Interviewer: The starting design is an 89-residue minibinder against a class II aldolase/adducin N-terminal domain-containing protein from Thermoplasmata.

The target sequence, possibly one domain of that protein: MEGFGLQFFQLSKDKVRPPVILEVIQLGREVADKTGIVSVRYGKRMVSTAFPMPLNKLTEDVFVEVVDYDPVKNTLMFIGEPQPSALLAVHLLLLRVREDINLIVHLHKVEENTVDPLKRAKEIFSSVKGEGYVFKNKEESLFFGKGFADTVERLKEEM

The starting binder: MSEEERLRRAERLVEEIARKVVRILRRHGYRILMVDKDVVKGMVFLVVATDRGLAVLAGEKILNFHLSEEAKREIEREVEEAFERYRRQ

Modelled complex:
């Protein structure tokens, strides 16, 4: 899966095992049959479901750990077996500019195959004026959160 | 005051910041490969790519990739000062 020449560098196929995965799976069960990606801050890295799928069907097998995104080489570095979506580069950039958030739930009706991560993060960040918690357009909804509880509450308000 | 005037003021700000960031990076031994400036919905954006690293400004937030700590701190200081002056005008 590639977008705009984005390269994916798999550092290892090790399974992603941090306990936060269980909380993401639980969040998915609470948001019904919505399709999307969940990304969680993990130190300077990010633990994320790898690609868009029904959030109530998440399992441990679909997670990756995003180690870094290098915009100079347009390369996403990750750990895990599944092929990451290009949207994970966007999520990592958003977490880096939004130090106040730790969680992104990205509901997307259509798989996005071509992504310029810097451009896309710029559009989202500017649309929420650098501090908002909800980004929407006709194709997608993106919810920021400080933790699981406030994110679930925000998602339920929109459902 | 018009939206045109607000845009031109923000464009001057990002131009000023770009020149300062380029100067800092060159002084620290980086070779400049690309400078991309933009204003989107009143927010300034800047990307300065070099042979070894990259600096990104999004509004008042700064991301640095593969830059020395010294270069990073100088960039952060200059951007902060530029925004302080900008807000007073």
């Amino acid at each position: 899966m590639e977008g705009f020449g984005l390269q994916f560098f798999q550092l290892s196929k090790d399974k992603v095992r941090p306990p936060v995965i269980l909380e993401v799976i639980q969040l998915g069960r609470e948001v019904a049959d919505k399709t999307g990606i969940v990304s969680v801050r993990y130190g300077k890295r990010m633990v994320s479901t790898a690609f868009p799928m029904p959030l109530n069907k998440l399992t441990e097998d679909v997670f990756v750990e995003v180690v870094d995104y290098d915009p100079v080489k347009n390369t996403l570095m990750f750990i895990g077996e599944p092929q990451p979506s290009a949207l994970l580069a966007v999520h990592l950039l958003l977490l880096r500019v939004r130090e106040d958030i730790n969680l992104i739930v990205h509901l997307h009706k259509v798989e996005e195959n071509t992504v310029d991560p810097l451009k896309r993060a710029k559009e989202i960040f500017s649309s929420v004026k650098g501090e908002g918690y909800v980004f929407k357009n006709k194709e997608e909804s993106l919810f920021f959160g400080k933790g699981f509880a406030d994110t679930v509450e925000r998602l339920k308000e929109e459902m | 005051m018009s939206e045109e005037e607000r845009l031109r003021r923000a464009e001057r700000l990002v131009e000023e910041i770009a020149r300062k960031v380029v100067r800092i990076l060159r002084r620290h031994g980086y070779r400049i490969l690309m400078v991309d400036k933009d204003v989107v919905k009143g927010m300034v954006f800047l990307v300065v790519a070099t042979d070894r690293g990259l600096a990104v400004l999004a509004g008042e937030k700064i991301l640095n990739f593969h830059l020395s700590e010294e270069a990073k701190r100088e960039i952060e200081r200059e951007v902060e000062e530029a925004f302080e002056r900008y807000r007073r005008q």

How does it sit?

Designer: Its strands lie against target helices and loops. Binder Asp38 forms a salt bridge with target Lys122, and binder Lys41 hydrogen-bonds to Ser127. Binder Val40, Met43, Phe45 and Ala58 together cover target Lys122, Phe125, Ser126 and Lys129. Binder Leu54 and Phe65 meet target Pro71, while binder Leu63 meets Val97. All structures and binding effects here are computed, and would need experiments to confirm them.

Interviewer: Swapping the binder's aspartate 38 to glutamate would impair recognition. True?

Designer: Not true; predicted recognition stays about steady. Either acid on the first strand pairs with target Lys122, so the extra length seems tolerated. The starting design remains the parent, the one each candidate must beat.

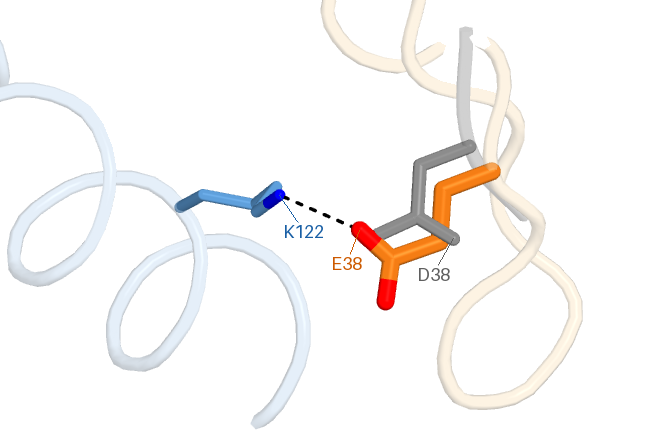
Aspartate 38 to glutamate beside target Lys122, with the old side chain gray, the new orange and the target blue. Dashes in these pictures mark polar contacts in a single prediction; the text follows the consensus of the predictions, so the two can differ.

Interviewer: Up, down or flat: binding after lysine 61 to tryptophan?

Designer: Far down, in the prediction. This fourth-strand lysine only grazes target Val97 and Phe125, and the candidate has no reliable placement. Perhaps there is no room for so large a ring.

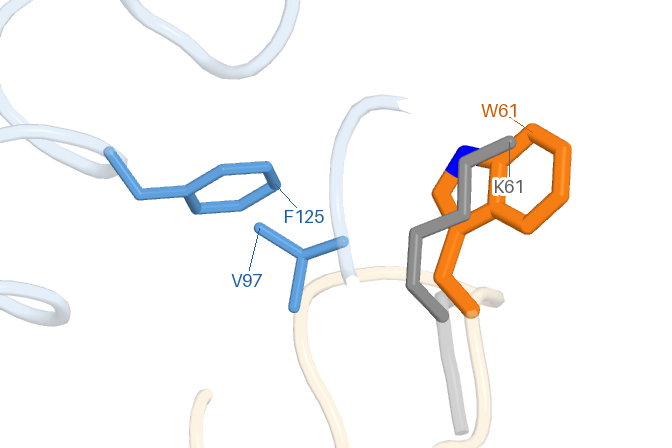
Lysine 61 to tryptophan, with target Val97 and Phe125.

Interviewer: Does aspartate 38 to leucine improve complementarity?

Designer: No, predicted binding worsens greatly, with no dependable pose. Leucine cannot form the salt bridge to target Lys122. Since glutamate is tolerated, the negative charge probably matters.

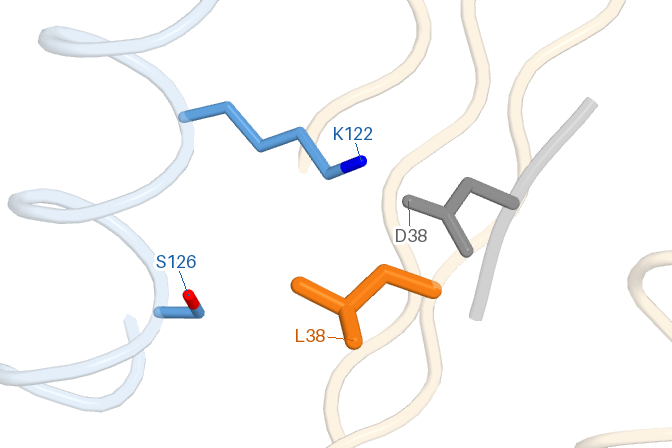
Aspartate 38 to leucine, with target Lys122 and Ser126.

Interviewer: Pick the word for binding after phenylalanine 45 to leucine: stronger or weaker?

Designer: Much weaker, as modelled. From the second strand, the ring rests against target Lys122, Phe125 and Ser126. Leucine yields no convincing complex, perhaps because its smaller, branched shape cannot cover that surface.

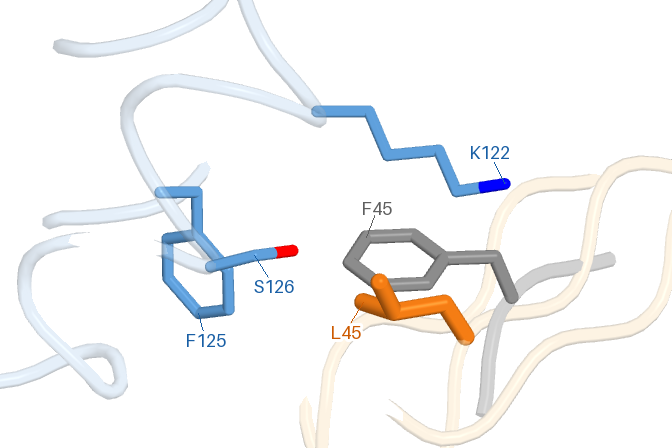
Phenylalanine 45 to leucine, with target Lys122, Phe125 and Ser126.

Interviewer: Does phenylalanine 45 to methionine make it bind better?

Designer: No, it is predicted to bind far worse, and its placement is uncertain. A flexible hydrophobic chain apparently cannot replace the flat ring against target Phe125.

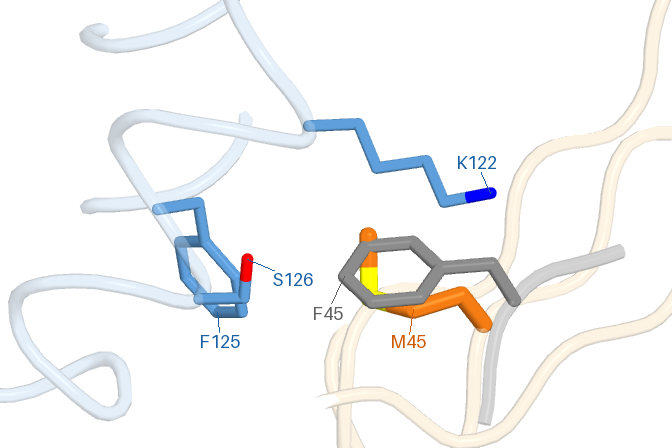
Phenylalanine 45 to methionine, with target Lys122, Phe125 and Ser126.

Interviewer: Should I expect lysine 41 to asparagine to boost binding?

Designer: Yes, a boost is predicted. This loop residue trades a hydrogen bond with target Ser127 for one with the backbone of Ser126. A short, neutral amide may be easier to hold in place, and may suit a surface already bearing lysines. This candidate becomes the parent.

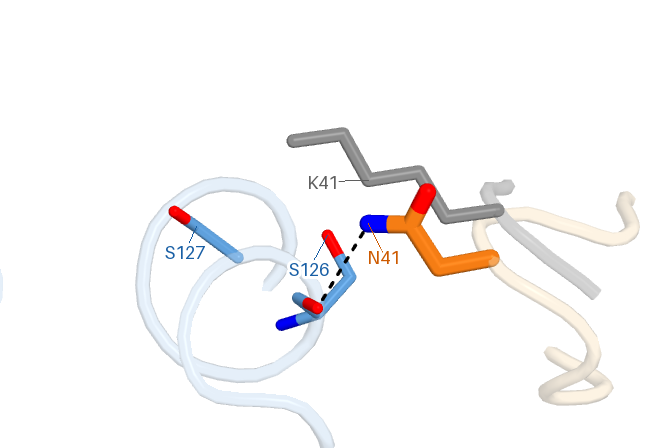
Lysine 41 to asparagine, with target Ser126 and Ser127.

Interviewer: Valine 56 to methionine would impair recognition. True?

Designer: Not true; modelled recognition is about the same. On the third strand, valine skims target Leu118, while methionine skims Val97 too. Such light contact seems to add little, and the parent keeps valine.

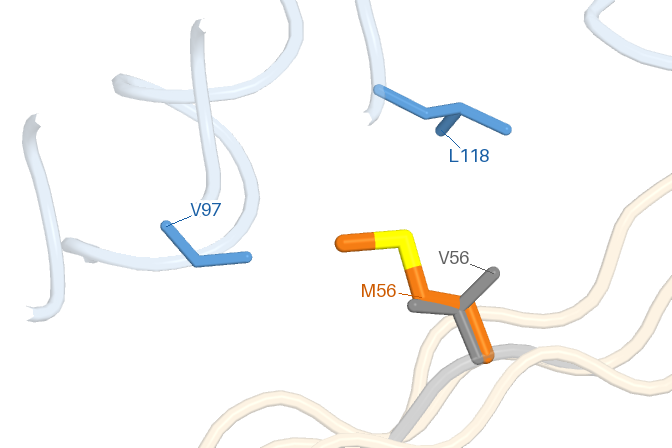
Valine 56 to methionine, with target Val97 and Leu118.

Interviewer: Is binding up, down or flat after valine 40 to proline?

Designer: Down, by prediction. Proline keeps valine's contact with target Ser126 and adds Lys122, but binder Phe45 loses its packing against Phe125 and Ser126. Proline restricts the backbone and lacks an amide hydrogen, so it may distort the first strand and disturb the neighbouring ring.

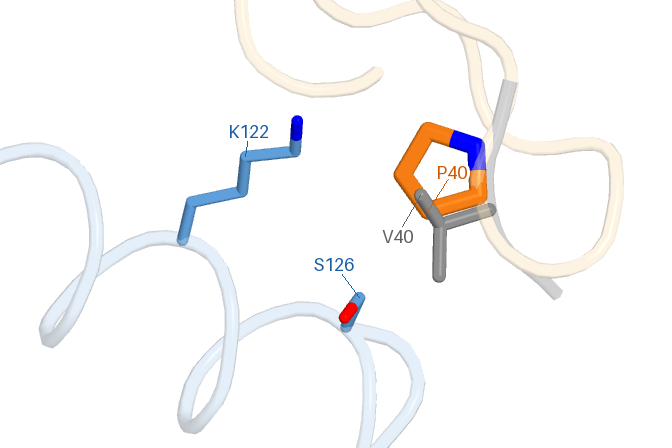
Valine 40 to proline, with target Lys122 and Ser126.

Interviewer: Does phenylalanine 45 to glutamate improve the fit?

Designer: No, computed binding worsens sharply, and no trustworthy pose emerges. An acid could in principle pair with target Lys122, but burying a charge beside Phe125 is probably costly.

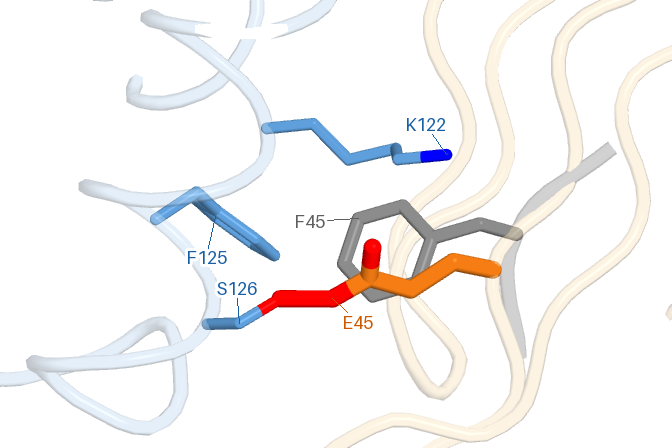
Phenylalanine 45 to glutamate, with target Lys122, Phe125 and Ser126.

Interviewer: Stronger or weaker with phenylalanine 45 to asparagine?

Designer: Far weaker, in the prediction, with no clear bound arrangement. A small polar amide presumably leaves bare much of the target surface the ring covers.

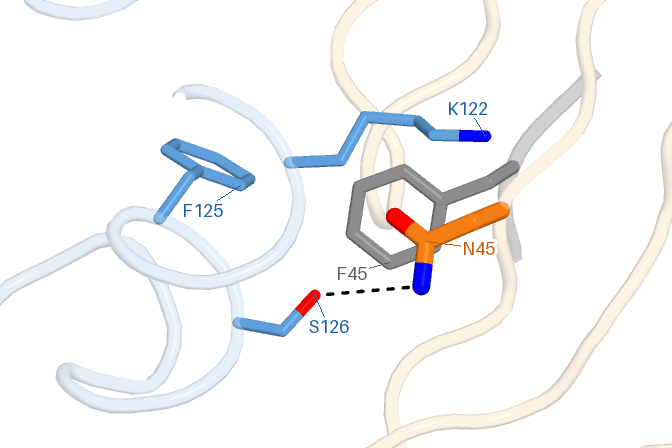
Phenylalanine 45 to asparagine, with target Lys122, Phe125 and Ser126.

Interviewer: Quick question: does phenylalanine 45 to threonine help binding?

Designer: No, expected binding is much worse, and the candidate cannot be placed reliably. Threonine generally suits strands, but is probably too short to replace the ring against target Phe125.

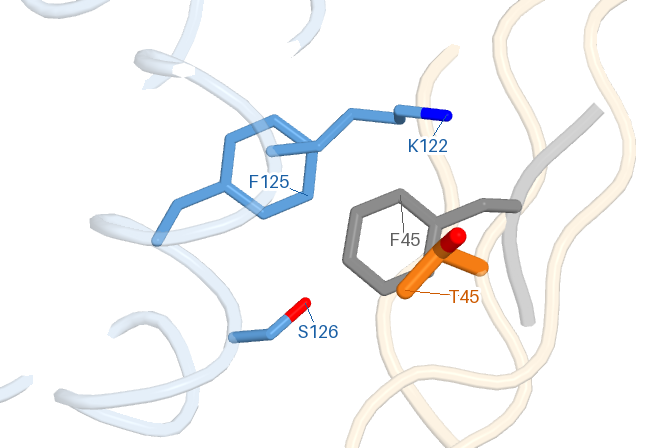
Phenylalanine 45 to threonine, with target Lys122, Phe125 and Ser126.

Interviewer: Should I expect a boost from alanine 58 to valine?

Designer: No, expect a decline. This third-strand alanine sits against target Phe125, and valine touches Val97 as well. The added contact doesn't explain the loss, though the space may be too tight for a branched side chain.

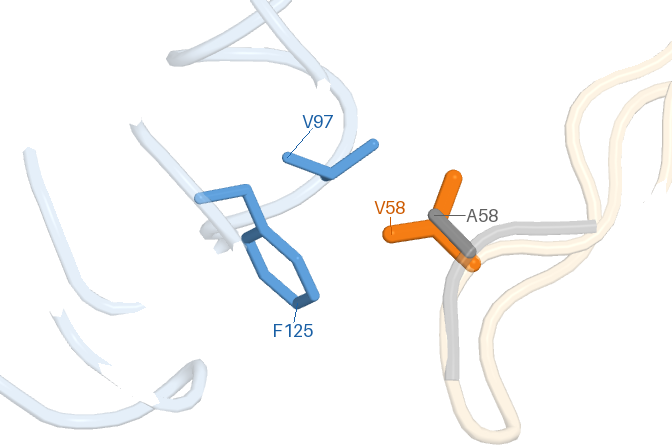
Alanine 58 to valine, with target Val97 and Phe125.

Interviewer: Methionine 43 to arginine would impair recognition. True?

Designer: True, predicted recognition suffers. In the parent, this second-strand methionine lies against target Phe125, Lys129 and Gly130. Arginine keeps the Phe125 packing and hydrogen-bonds to the backbone of Phe125, Val128 and Gly130. Meanwhile, target Val97 gains contact with binder Ala58 and loses it with binder Leu63. The new bonds may not repay the cost of stripping water from a charged group.

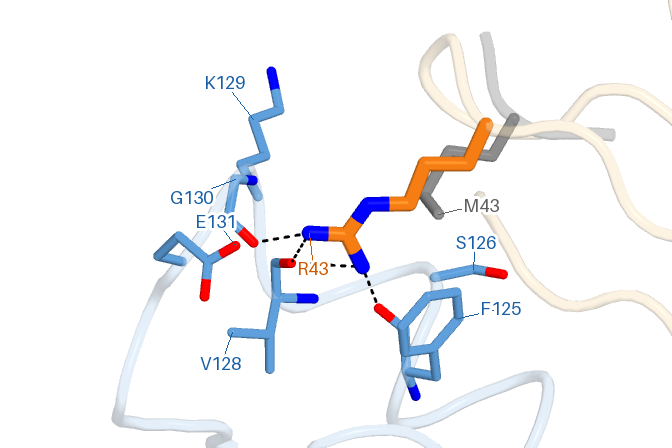
Methionine 43 to arginine, with target residues including Phe125, Val128, Lys129 and Gly130.

Interviewer: Up, down or flat after phenylalanine 45 to glutamine?

Designer: Predicted binding is steeply down, without a credible pose. Glutamine reaches farther than asparagine, but its polar tip seems no better suited to target Phe125.

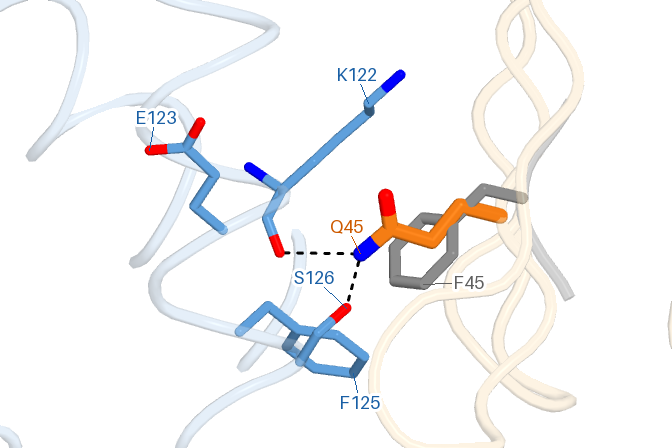
Phenylalanine 45 to glutamine, with target Lys122, Glu123, Phe125 and Ser126.

Interviewer: Does leucine 63 to methionine improve complementarity?

Designer: No, modelled binding worsens. Both side chains reach target Arg96 and Val97 from the fourth strand, although binder Asp38 loses its packing against Lys122. The local contacts offer no clear cause. The parent still carries only the Asn41 swap.

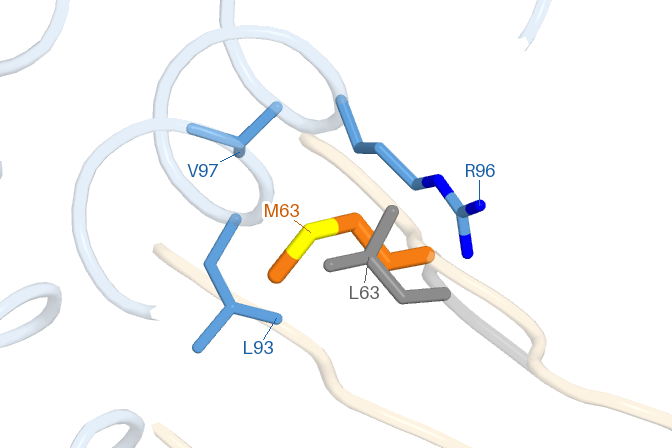
Leucine 63 to methionine, with target Leu93, Arg96 and Val97.

Interviewer: Which word fits leucine 54 to methionine: stronger or weaker?

Designer: Stronger, as predicted. On the third strand, leucine meets target Pro71, whereas methionine also reaches target Val72 and Leu118. Its longer, unbranched chain plausibly fills this hydrophobic patch better. Met54 joins Asn41 in the parent.

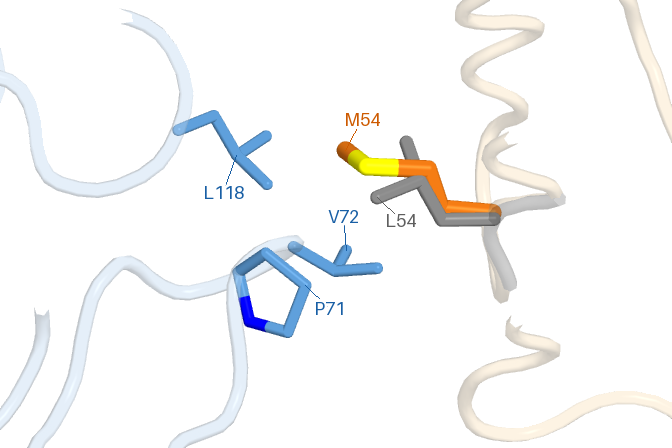
Leucine 54 to methionine, with target Pro71, Val72 and Leu118.

Interviewer: Does phenylalanine 65 to tyrosine make it bind better?

Designer: Yes, computed binding goes up. The fourth-strand phenylalanine rests on target Pro71 and Leu93, while tyrosine merely brushes Arg96 and the binder shifts position. Binder Met34 now meets target Pro71 and Val72, and binder Asp36 gains a salt bridge to Lys122. In exchange, binder Val40 leaves target Ser126, binder Asn41 loses its bond to that residue's backbone, and binder Met54 leaves target Val72. The gain probably comes from the new seating more than from tyrosine's own contact. Tyr65 is carried forward.

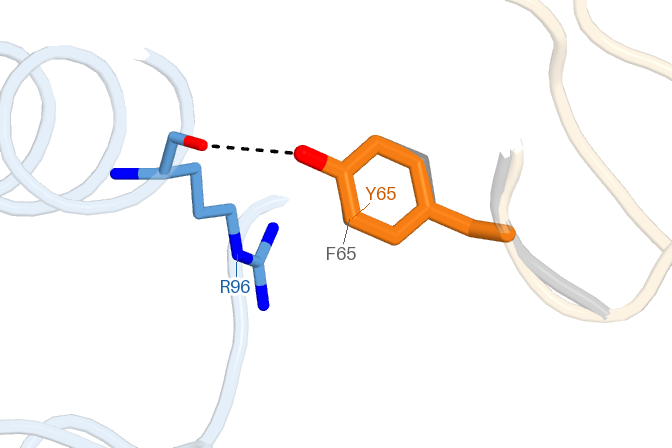
Phenylalanine 65 to tyrosine near target Arg96, with the old binder laid onto the new pose.

Interviewer: Should I expect phenylalanine 45 to serine to boost binding?

Designer: No, expect a large decline. In the shifted parent the ring still covers target Lys122, Phe125 and Ser126. Serine is probably too small and polar to substitute, and no reliable complex emerges.

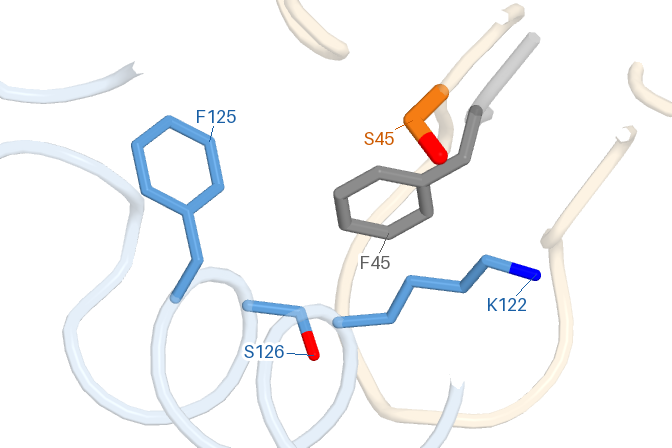
Phenylalanine 45 to serine laid onto the parent's pose, with target Lys122, Phe125 and Ser126.

Interviewer: Which candidate ranks highest overall?

Designer: The one combining lysine 41 to asparagine, leucine 54 to methionine and phenylalanine 65 to tyrosine. Its predicted binding is far better than the starting design's, and its interface is modelled with confidence.

Its sequence: MSEEERLRRAERLVEEIARKVVRILRRHGYRILMVDKDVVNGMVFLVVATDRGMAVLAGEKILNYHLSEEAKREIEREVEEAFERYRRQ

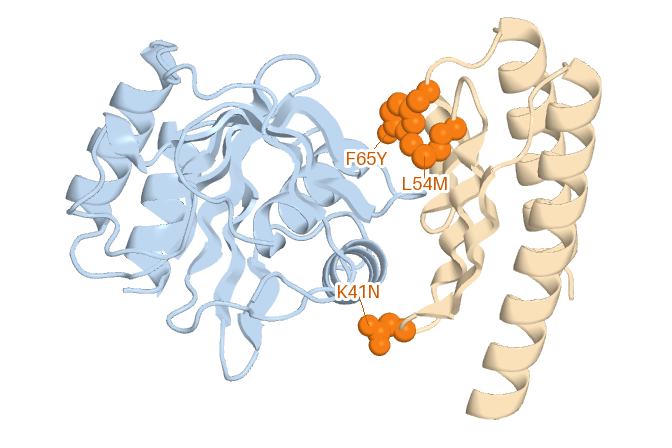
The whole final complex, target pale blue and binder pale orange, with side chains that differ from the start as orange spheres.

Interviewer: What does this target want from a binder?

Designer: The predictions favor phenylalanine at binder position 45, against target Lys122, Phe125 and Ser126. Every replacement tried fares far worse, though none is aromatic. They also favor an acid at 38, joined by binder Asp36 in pairing with Lys122, and asparagine at 41, which in the best design hydrogen-bonds to target Ser126 and Ser127.

Around these, they favor closely fitted hydrophobic side chains on the binder: Met34 and Met54 at target Pro71, Met43 and the small Ala58 at Phe125, Val40 at Lys122 and Glu123, and Leu63 at Val97. Tyrosine is preferred at 65, apparently for the pose that accompanies it.

They argue against leucine at 38, proline at 40, arginine at 43, valine at 58, tryptophan at 61 and methionine at 63. Several of those swaps add contacts and still rank lower, so touching more of the target is not enough.